Side-chain changes in a nanobody against a DUF4325 protein

The starting design is a nanobody (VHH) set against the strands and adjoining helices of its target, a DUF4325 domain-containing protein from Actinomycetes. All structures and outcomes here are computed predictions, and none has been tested by experiment.

Target sequence: MGDRHVFEDSQDERGSRRYADAYLDGDGRLVLSIHDLGPVVEDFFGCFEYESFTTFSVEQTTRLRADLGEDLIAAIGERFASQRELAEYAAALVGSGEHWSRAGD

Starting design: EVQLVESGGGLVQAGGSLRLSCAASGFTISNYDMGWYRQAPGKQRVVVASIFSGGLTHYPDSVKGRFTISRDNAKNTVYLQMNSLKPEDTAVYYCAKRSIYDSGDGFHWGQGTQVTVSS

Predicted structure:
């Protein structure tokens, strides 16, 4: 749980909420996550909650660490203003991570 | 270039079935959330089925139990099976790709396919 960088923790005027971050999981893999709640999710997906995770392999994460710095999460926070910028940079350098998403009731 | 081509629409009697197809090119469908949307004359475009990249699906109550979204990753194609069709299902049906990092404007839409359900 320790180290993570929060890109967004916001609420809009309709009460929709978004939480977006980057962290290392228990296997040392870089994970980008999004948690959305509320009316925007209902508009787009017909449910109230959306979660997604993009997970880079240990090899991909090691290559990113070599490029960005040994303290990967700190380097990410210093370099990228948005999760989108990070995701685009990482995909260009090491290939796309594995994407998983789900809806909640 | 991202391209989505819907097909399978047509005229069908109430109670009947149709299967819509959405052939995708320029991207791999399993890496994105995909959905079917419909727009009836004079109304807003609304979601009728979602398939998430992990394979889970979601439906609004108005079509739940009647519509099924699925995908064939080898053919890079998304489907909508529509059963027990009602006149109120009459609409143009659109397939859409959603970018997970873009808000709102990250959708790519197909041209749409007309479904008309007669009583």
């Amino acid at each position: 749980m320790g180290d993570r960088h929060v890109f967004e923790d916001s609420q809009d005027e309709r009460g929709s909420r978004r939480y977006a971050d980057a962290y290392l999981d228990g296997d040392g893999r870089l994970v980008l996550s999004i948690h959305d709640l509320g009316p925007v999710v209902e508009d787009f997906f017909g449910c109230f909650e959306y979660e997604s995770f993009t997970t880079f392999s240990v090899e991909q994460t090691t290559r990113l660490r070599a490029d960005l710095g040994e303290d990967l999460i700190a380097a990410i926070g210093e370099r990228f203003a948005s999760q989108r910028e990070l995701a685009e940079y990482a995909a260009a350098l090491v290939g796309s991570g594995e994407h998983w998403s789900r809806a909640g009731d | 270039e991202v391209q989505l081509v819907e097909s399978g629409g047509g005229l069908v009697q109430a109670g009947g079935s149709l299967r819509l197809s959405c052939a995708a090119s320029g991207f791999t469908i399993s890496n994105y959330d995909m959905g079917w949307y419909r727009q009836a004359p004079g109304k807003q475009r609304v979601v009728v089925a979602s398939i998430f990249s992990g394979g889970l699906t979601h439906y609004p109550d108005s079509v739940k139990g009647r519509f099924t979204i699925s995908r064939d990753n080898a053919k890079n194609t998304v489907y909508l099976q529509m059963n027990s069709l009602k006149p109120e299902d009459t609409a143009v049906y659109y397939c859409a790709k959603r970018s997970i990092y873009d808000s709102g404007d990250g959708f790519h839409w197909g041209q749409g396919t007309q479904v008309t359900v007669s009583s």

Residues are numbered sequentially along each chain, not by an antibody scheme. The binder's Val47, Phe52, Arg98 and Phe107 gather around the target's Phe44 and Phe45. In CDR2, Ser53 hydrogen bonds to target His99 and Ser101, while His58 lies against the target loop at Gly46 and Cys47. CDR3 reaches toward target Ile34 and Arg84. Each round alters the best design so far, called the template.

Round 1 changes Tyr101 to Arg in CDR3, and the predicted effect is negative. The tyrosine rests on target Ile34, Gln83, Arg84 and Ala87 and hydrogen bonds to target Thr54. The variant cannot be placed reliably, so its contacts offer no explanation, and the starting design remains the template.

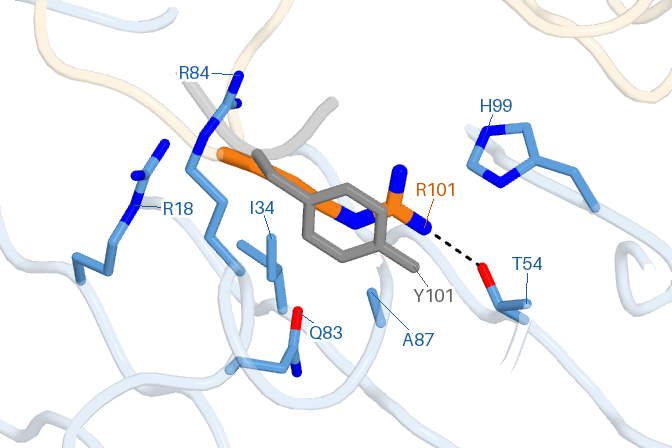
Tyr101 to Arg near target Ile34, Gln83 and Arg84, with the old side chain gray, the new one orange and target residues blue. In every panel, a dashed line is a polar contact in that particular model; the discussion ignores those that don't recur across predictions.

In round 2, Gly54 to Gln in CDR2 leaves predicted affinity about the same. The glycine only grazes target Trp100 and Ser101, whereas glutamine lies against the tryptophan. The added contact may be too modest to repay the ordering of a flexible side chain. Glycine stays.

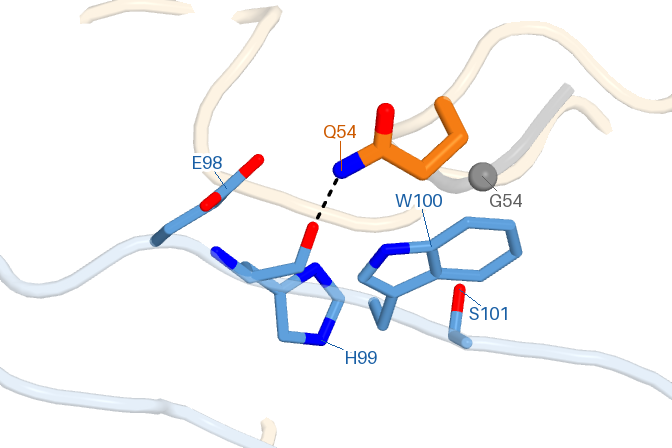
Gly54 to Gln beside target Trp100 and Ser101.

Round 3, Ile100 to Tyr in CDR3, is expected to reduce affinity. Isoleucine sits against target His99, and tyrosine meets target Ile34 instead. The larger side chain thus trades one contact for another, apparently at a loss, and is not kept.

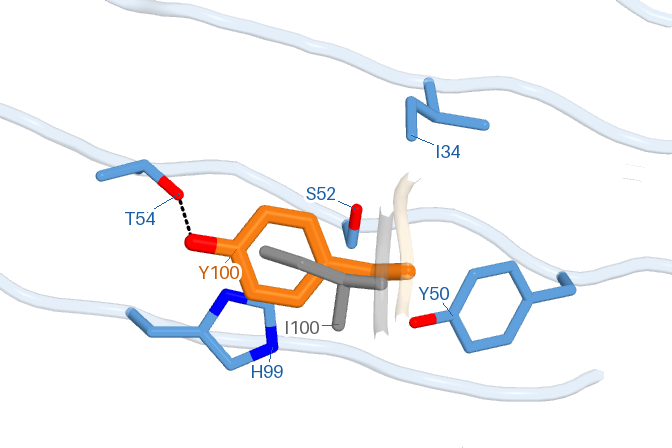
Ile100 to Tyr with target Ile34 and His99.

Round 4 combines Phe52 to Met, Arg98 to Glu and Tyr101 to Phe. The modelled interface deteriorates, and no dependable pose emerges. The changes remove a ring that touches target Phe45, Tyr50 and Ser101 through Ala103, reverse a charge near target Arg18, and delete the hydroxyl that bonds to target Thr54. Glutamate might suit a neighbouring arginine, but its effect cannot be separated from the others. The template is unchanged.

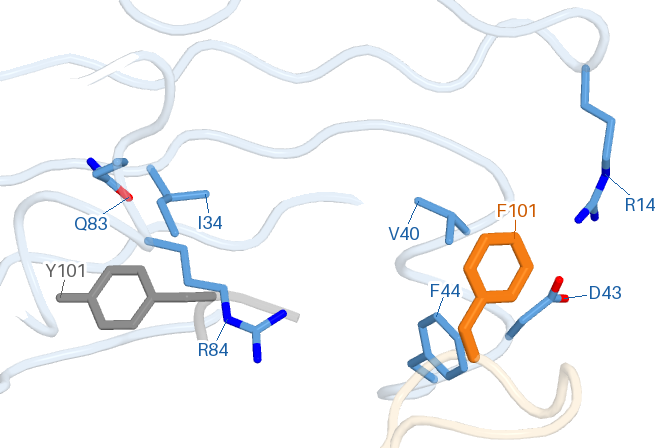
Tyr101 to Phe, with the variant laid onto the earlier design's pose, near target Ile34, Gln83 and Arg84.

Ser53 to Ile, His58 to Glu and Arg98 to Leu make up round 5, which is predicted to diminish binding. Isoleucine cannot make the serine's side-chain hydrogen bonds to target His99 and Ser101, and glutamate replaces a ring lying on target Gly46 and Cys47. Either loss could matter, but the variant's position is too uncertain to tell. All three changes are dropped.

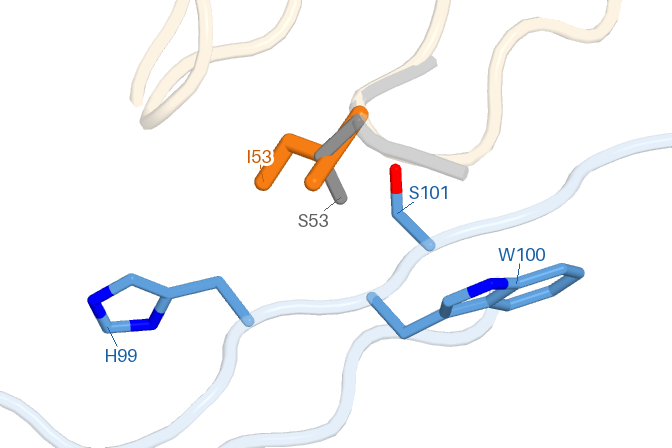
Ser53 to Ile beside target His99, Trp100 and Ser101.

Round 6 combines Ser53 to Thr, Arg98 to Ile and Tyr101 to Arg. The modelled interface improves greatly. Threonine retains a hydroxyl, bonding to target Ser101 and the backbone of target Trp100. Ile98 removes a positive charge from beside target Arg18 and touches both target Phe44 and Phe45, a natural setting for a hydrophobic side chain. Arg101 lies on target Ile34 and hydrogen bonds to target Ser52 and Gln83.

Nearby, binder Asn31 meets target His99, binder Gly54 gains a backbone bond to target Ser101, and His58 takes over from binder Ser50 in bonding to the backbone of target Phe45. No single change can be credited. Arg101 alone is unfavorable in round 1, so it either depends on its new neighbours or is outweighed by them. All three enter the template.

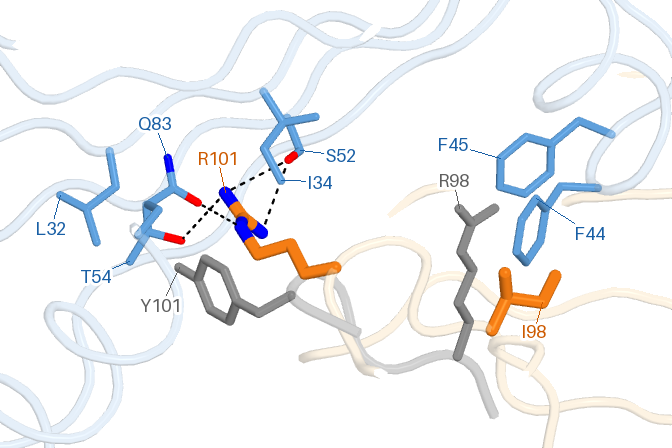
Tyr101 to Arg and Arg98 to Ile with target Ile34, Phe44, Phe45, Ser52 and Gln83.

Round 7 changes Asp105 to Glu, Gly106 to Leu and Phe107 to Tyr in CDR3, with a negative predicted effect. Leu106 and Tyr107 both lie on target Phe44, while Glu105 finds no lasting partner. Elsewhere, Arg101 gains contact with target His99 and Thr53 loses its bond to the backbone of target Trp100. These contacts do not clearly explain the decline, and the set is discarded.

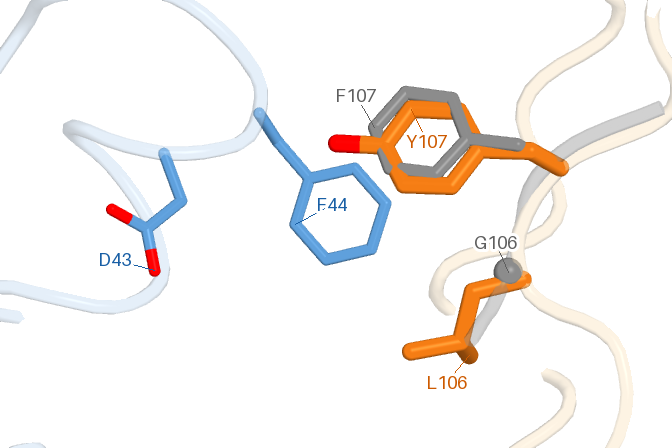
Phe107 to Tyr and Gly106 to Leu beside target Asp43 and Phe44.

In round 8, His58 to Thr is expected to reduce affinity sharply. Threonine preserves the hydrogen bond to the backbone of target Phe45 but no longer reaches target Cys47. Binder Asn31, Phe52 and Thr53 also lose contacts along the target strand from His99 to Arg102. This suggests that the hydrogen bond alone is insufficient and that bulk against the loop helps seat CDR2. The template keeps histidine.

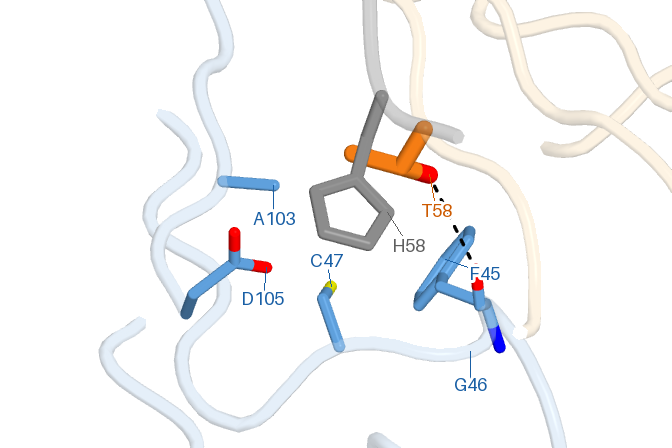
His58 to Thr near target Phe45, Gly46 and Cys47.

Round 9 brings Ser50 to Trp, Thr53 to Asn and Ile100 to Gln, and the modelled interface deteriorates badly. No reliable pose is found. Tryptophan may crowd target Phe45, which the serine only brushes, while glutamine puts a polar group where isoleucine lies on target Phe44 and Tyr50. The threonine hydroxyl goes as well. The blame cannot be apportioned, and nothing is carried forward.

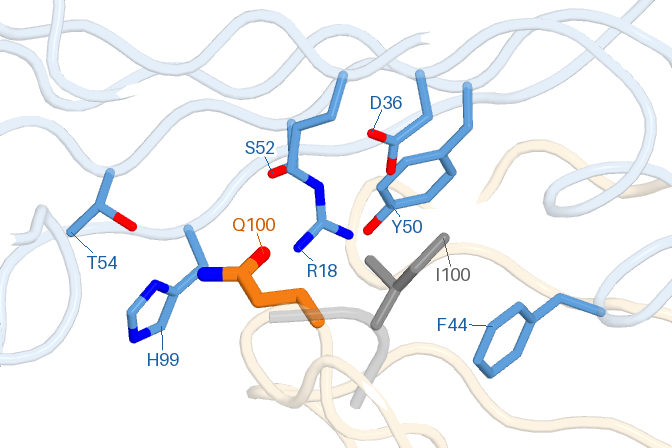
Ile100 to Gln, with the variant laid onto the earlier design's pose, near target Arg18, Phe44 and Tyr50.

Round 10 changes Ile98 to Tyr, and the predicted effect is neutral. The ring keeps contact with target Phe44 and Phe45 and adds target Tyr50. Other CDR3 residues gain contacts too, but Asn31, Phe52 and Thr53 lose some with target His99 through Ser101. Gains and losses may cancel, so Ile98 stays, although an aromatic side chain appears to fit.

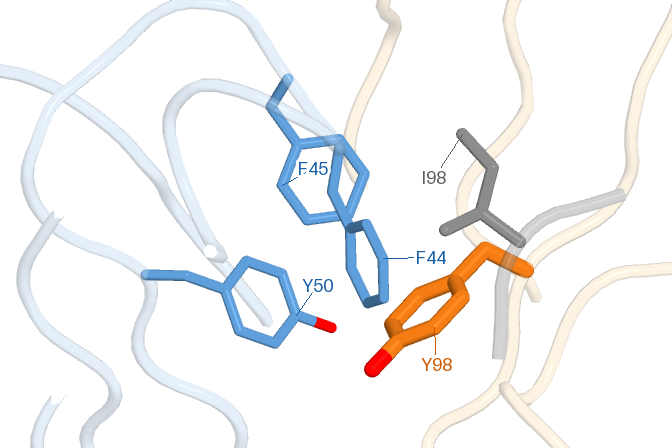
Ile98 to Tyr among target Phe44, Phe45 and Tyr50.

Thr53 to Asn, tried alone in round 11, is predicted to diminish binding. Asparagine touches target His99 and Trp100, and its backbone still bonds to target Ser101. Its side chain, however, lacks the threonine's hydrogen bonds to that serine, and the backbone bond from binder Gly54 also disappears. A short hydroxyl side chain seems to match this strand better than an amide. Threonine is retained.

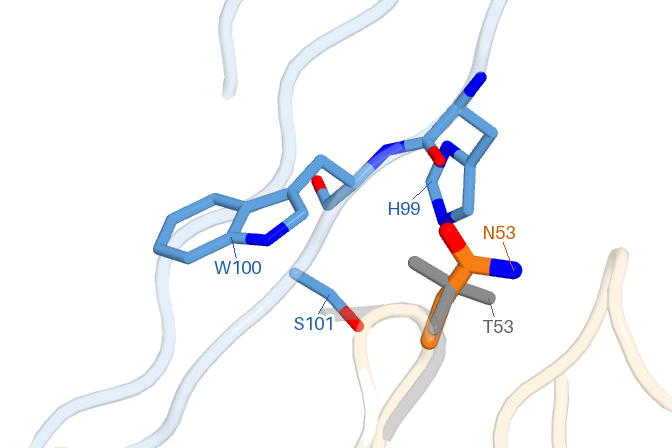
Thr53 to Asn against target His99, Trp100 and Ser101.

Round 12 changes Ser50 to Phe in CDR2, and the predicted effect is strongly negative. Serine makes only glancing contact with target Phe45, and the variant has no trustworthy placement. Together with the tryptophan in round 9, this suggests too little room for a large ring, even beside an aromatic patch. The template stands.

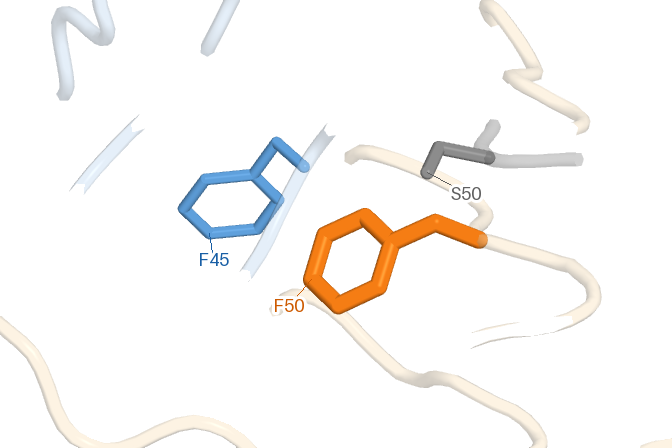
Ser50 to Phe beside target Phe45.

Round 13 combines Leu56 to Ser, His58 to Lys and Ile100 to Pro, which together are expected to reduce affinity. Ser56, like the leucine, hardly meets the target. Lys58 touches target Cys47 and Ala103 and forms a salt bridge with target Asp105. Proline keeps the backbone bond to target Arg18, but both it and Ile98 lose contact with target Phe44. Losing that packing may outweigh the new charge pair, though the changes are not isolated. None is adopted.

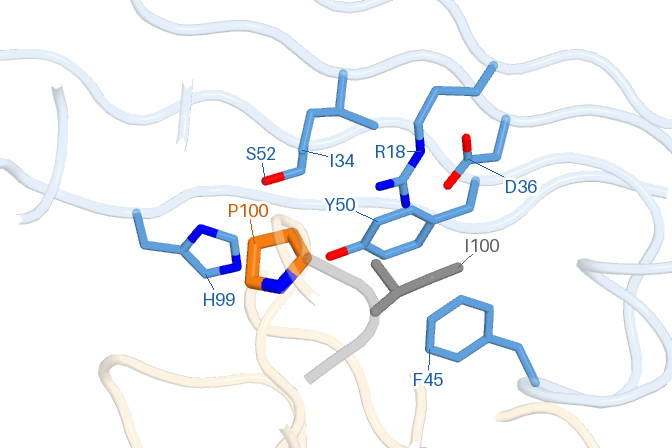
Ile100 to Pro near target Arg18, Tyr50 and Ser52.

In round 14, His58 to Arg is predicted to boost binding. Arginine preserves the histidine's hydrogen bond to the backbone of target Phe45 and its contact with target Cys47, and adds a salt bridge to target Asp105. Its long side chain and charged tip plausibly let it serve the loop and the acidic end of the target chain at once. A backbone bond to target Ser101 also moves from Gly54 to Thr53. Arg58 joins the template.

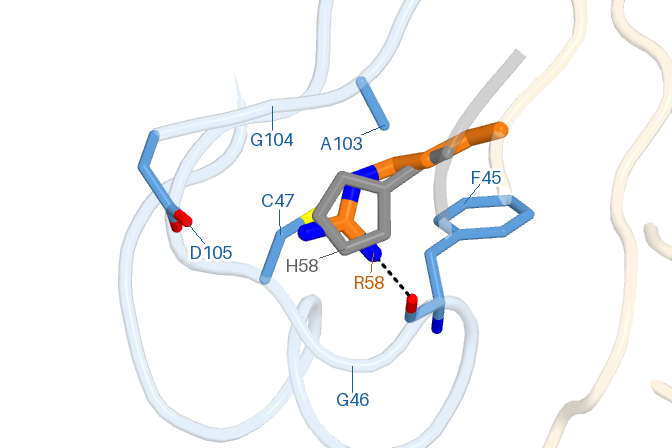
His58 to Arg with target Phe45, Cys47 and Asp105.

With Arg58 to Met in round 15, the modelled interface deteriorates. Methionine is long enough to lie against target Phe45, Cys47 and Ala103, but supplies neither the hydrogen bond nor the salt bridge. Filling the space appears to do only part of the job, and arginine stays.

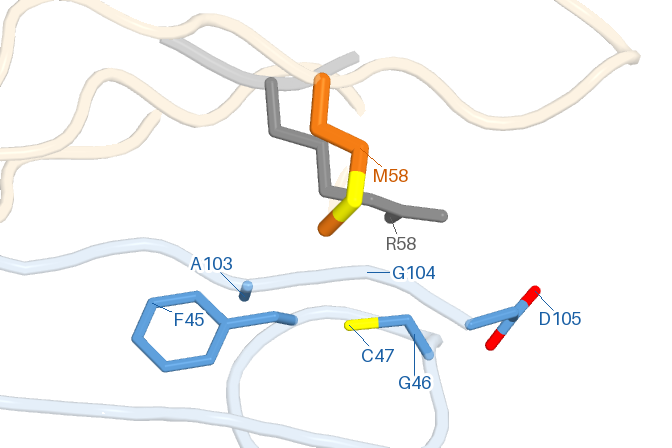
Arg58 to Met near target Phe45, Cys47, Ala103 and Asp105.

Round 16 changes Asn31 to Thr in CDR1, along with Ile100 to Phe and Gly104 to Leu in CDR3. The predicted effect is negative. Phe100 keeps the isoleucine's contacts and adds target Val40, and Leu104 reaches target Arg18. Meanwhile, Thr31 nearly loses touch with target His99, and Arg101 shifts from target Ile34 to that histidine. The rearrangement may cost more than the extra packing returns. The changes are set aside.

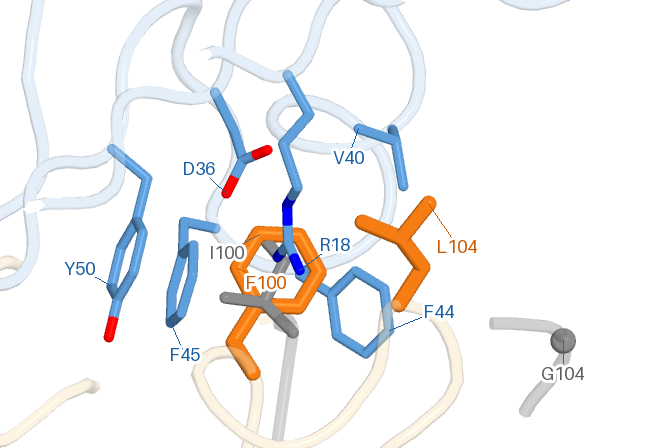
Ile100 to Phe and Gly104 to Leu with target Arg18, Val40, Phe44 and Tyr50.

Round 17, Arg58 to Gly, is expected to reduce affinity greatly. Without a side chain, the position loses its hydrogen bond, its salt bridge and its hold on target Cys47. The pose shifts, Thr53 gives up some of its bonds to the target strand, and Ile98 leaves target Phe44. New contacts from binder Val47 and Ser50 apparently do not compensate. As in round 8, residue 58 seems to help position the binder. Arginine is kept.

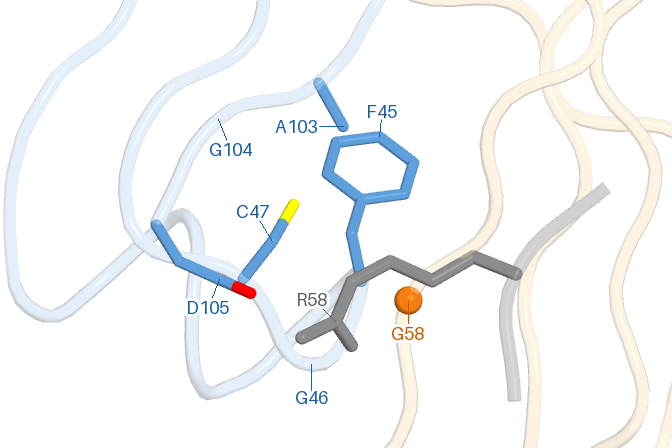
Arg58 to Gly near target Phe45, Gly46, Cys47 and Asp105.

Round 18 changes the binder's Asp105 to Trp and is predicted to diminish binding. Where aspartate only skims target Phe44, tryptophan spreads over target Val40, Val41, Phe44, Phe45 and Tyr50 and hydrogen bonds to target Asp36. However, Ile98 and Ile100 both lose target Phe44, and Ile100 also loses target Asp36. The large ring seems to compete for a surface that is already well covered, and it is not kept.

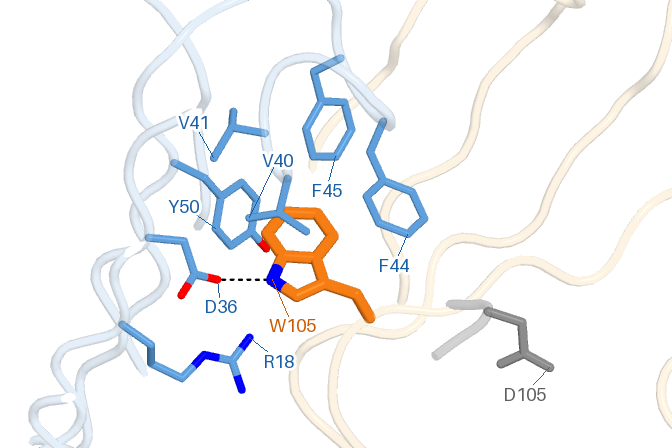
Binder Asp105 to Trp, with the old binder laid onto the new pose, among target Asp36, Val40, Phe44 and Tyr50.

Round 19 combines Phe52 to His, Thr53 to Ser and Arg101 to Asp. The modelled interface deteriorates severely, leaving no credible pose. Histidine is more polar than the ring it replaces against target Phe45 and Tyr50, serine lacks the threonine's methyl group, and aspartate puts a short, charged side chain near target Ile34. Any of these could contribute, and all are dropped.

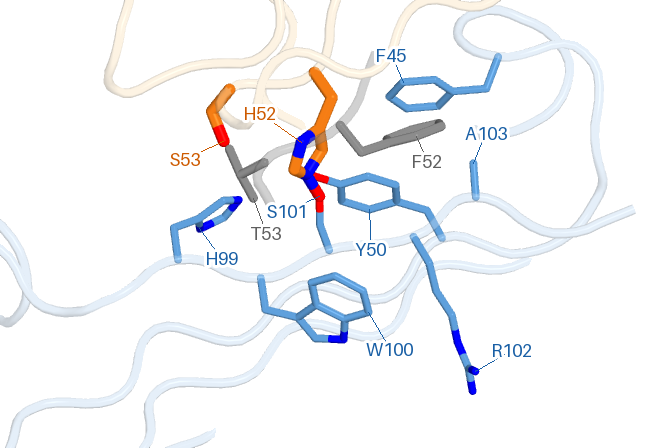
Phe52 to His and Thr53 to Ser with target Phe45, Tyr50, His99 and Ser101.

The best design is the template from round 14, carrying Ser53 to Thr, His58 to Arg, Arg98 to Ile and Tyr101 to Arg. Its interface is modelled with confidence, and it is predicted to bind far better than the starting design.

Final design: EVQLVESGGGLVQAGGSLRLSCAASGFTISNYDMGWYRQAPGKQRVVVASIFTGGLTRYPDSVKGRFTISRDNAKNTVYLQMNSLKPEDTAVYYCAKISIRDSGDGFHWGQGTQVTVSS

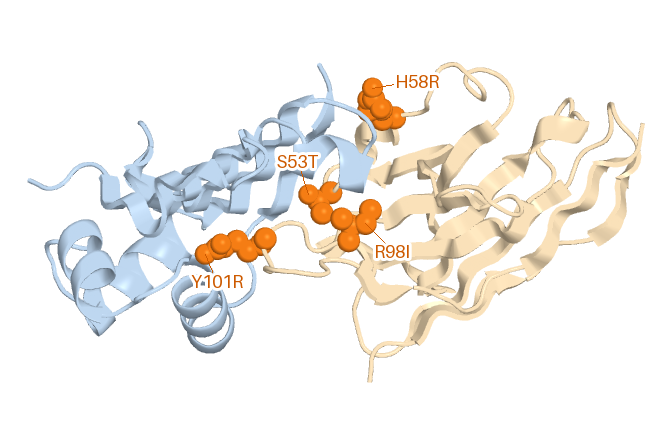
The final complex, with the target pale blue, the binder pale orange and the side chains that differ from the start as orange spheres.

The predictions favor a binder that covers target Phe44, Phe45 and Tyr50 with hydrophobic side chains, here Val47, Phe52, Ile98, Ile100 and Phe107. At binder position 98, isoleucine and tyrosine serve about equally, and both avoid a positive charge near target Arg18. Against the target strand at His99 to Ser101, the models prefer a small hydroxyl side chain at position 53. At position 58 they favor arginine, which combines packing on target Cys47, a hydrogen bond to the backbone of target Phe45 and a salt bridge to target Asp105.

Around this core, the favored design lays Arg101 on target Ile34 and bonds its CDR3 backbone to target Arg18. It also keeps polar links that no round tests: binder Asp33 to target Tyr50 and Ser101, binder Tyr37 to the backbone of target Phe44, and binder Asp102 to target Arg84. The predictions argue against large rings at binder position 50, short side chains at 58, losing the hydroxyl at 53, and extra CDR3 bulk that displaces existing contacts.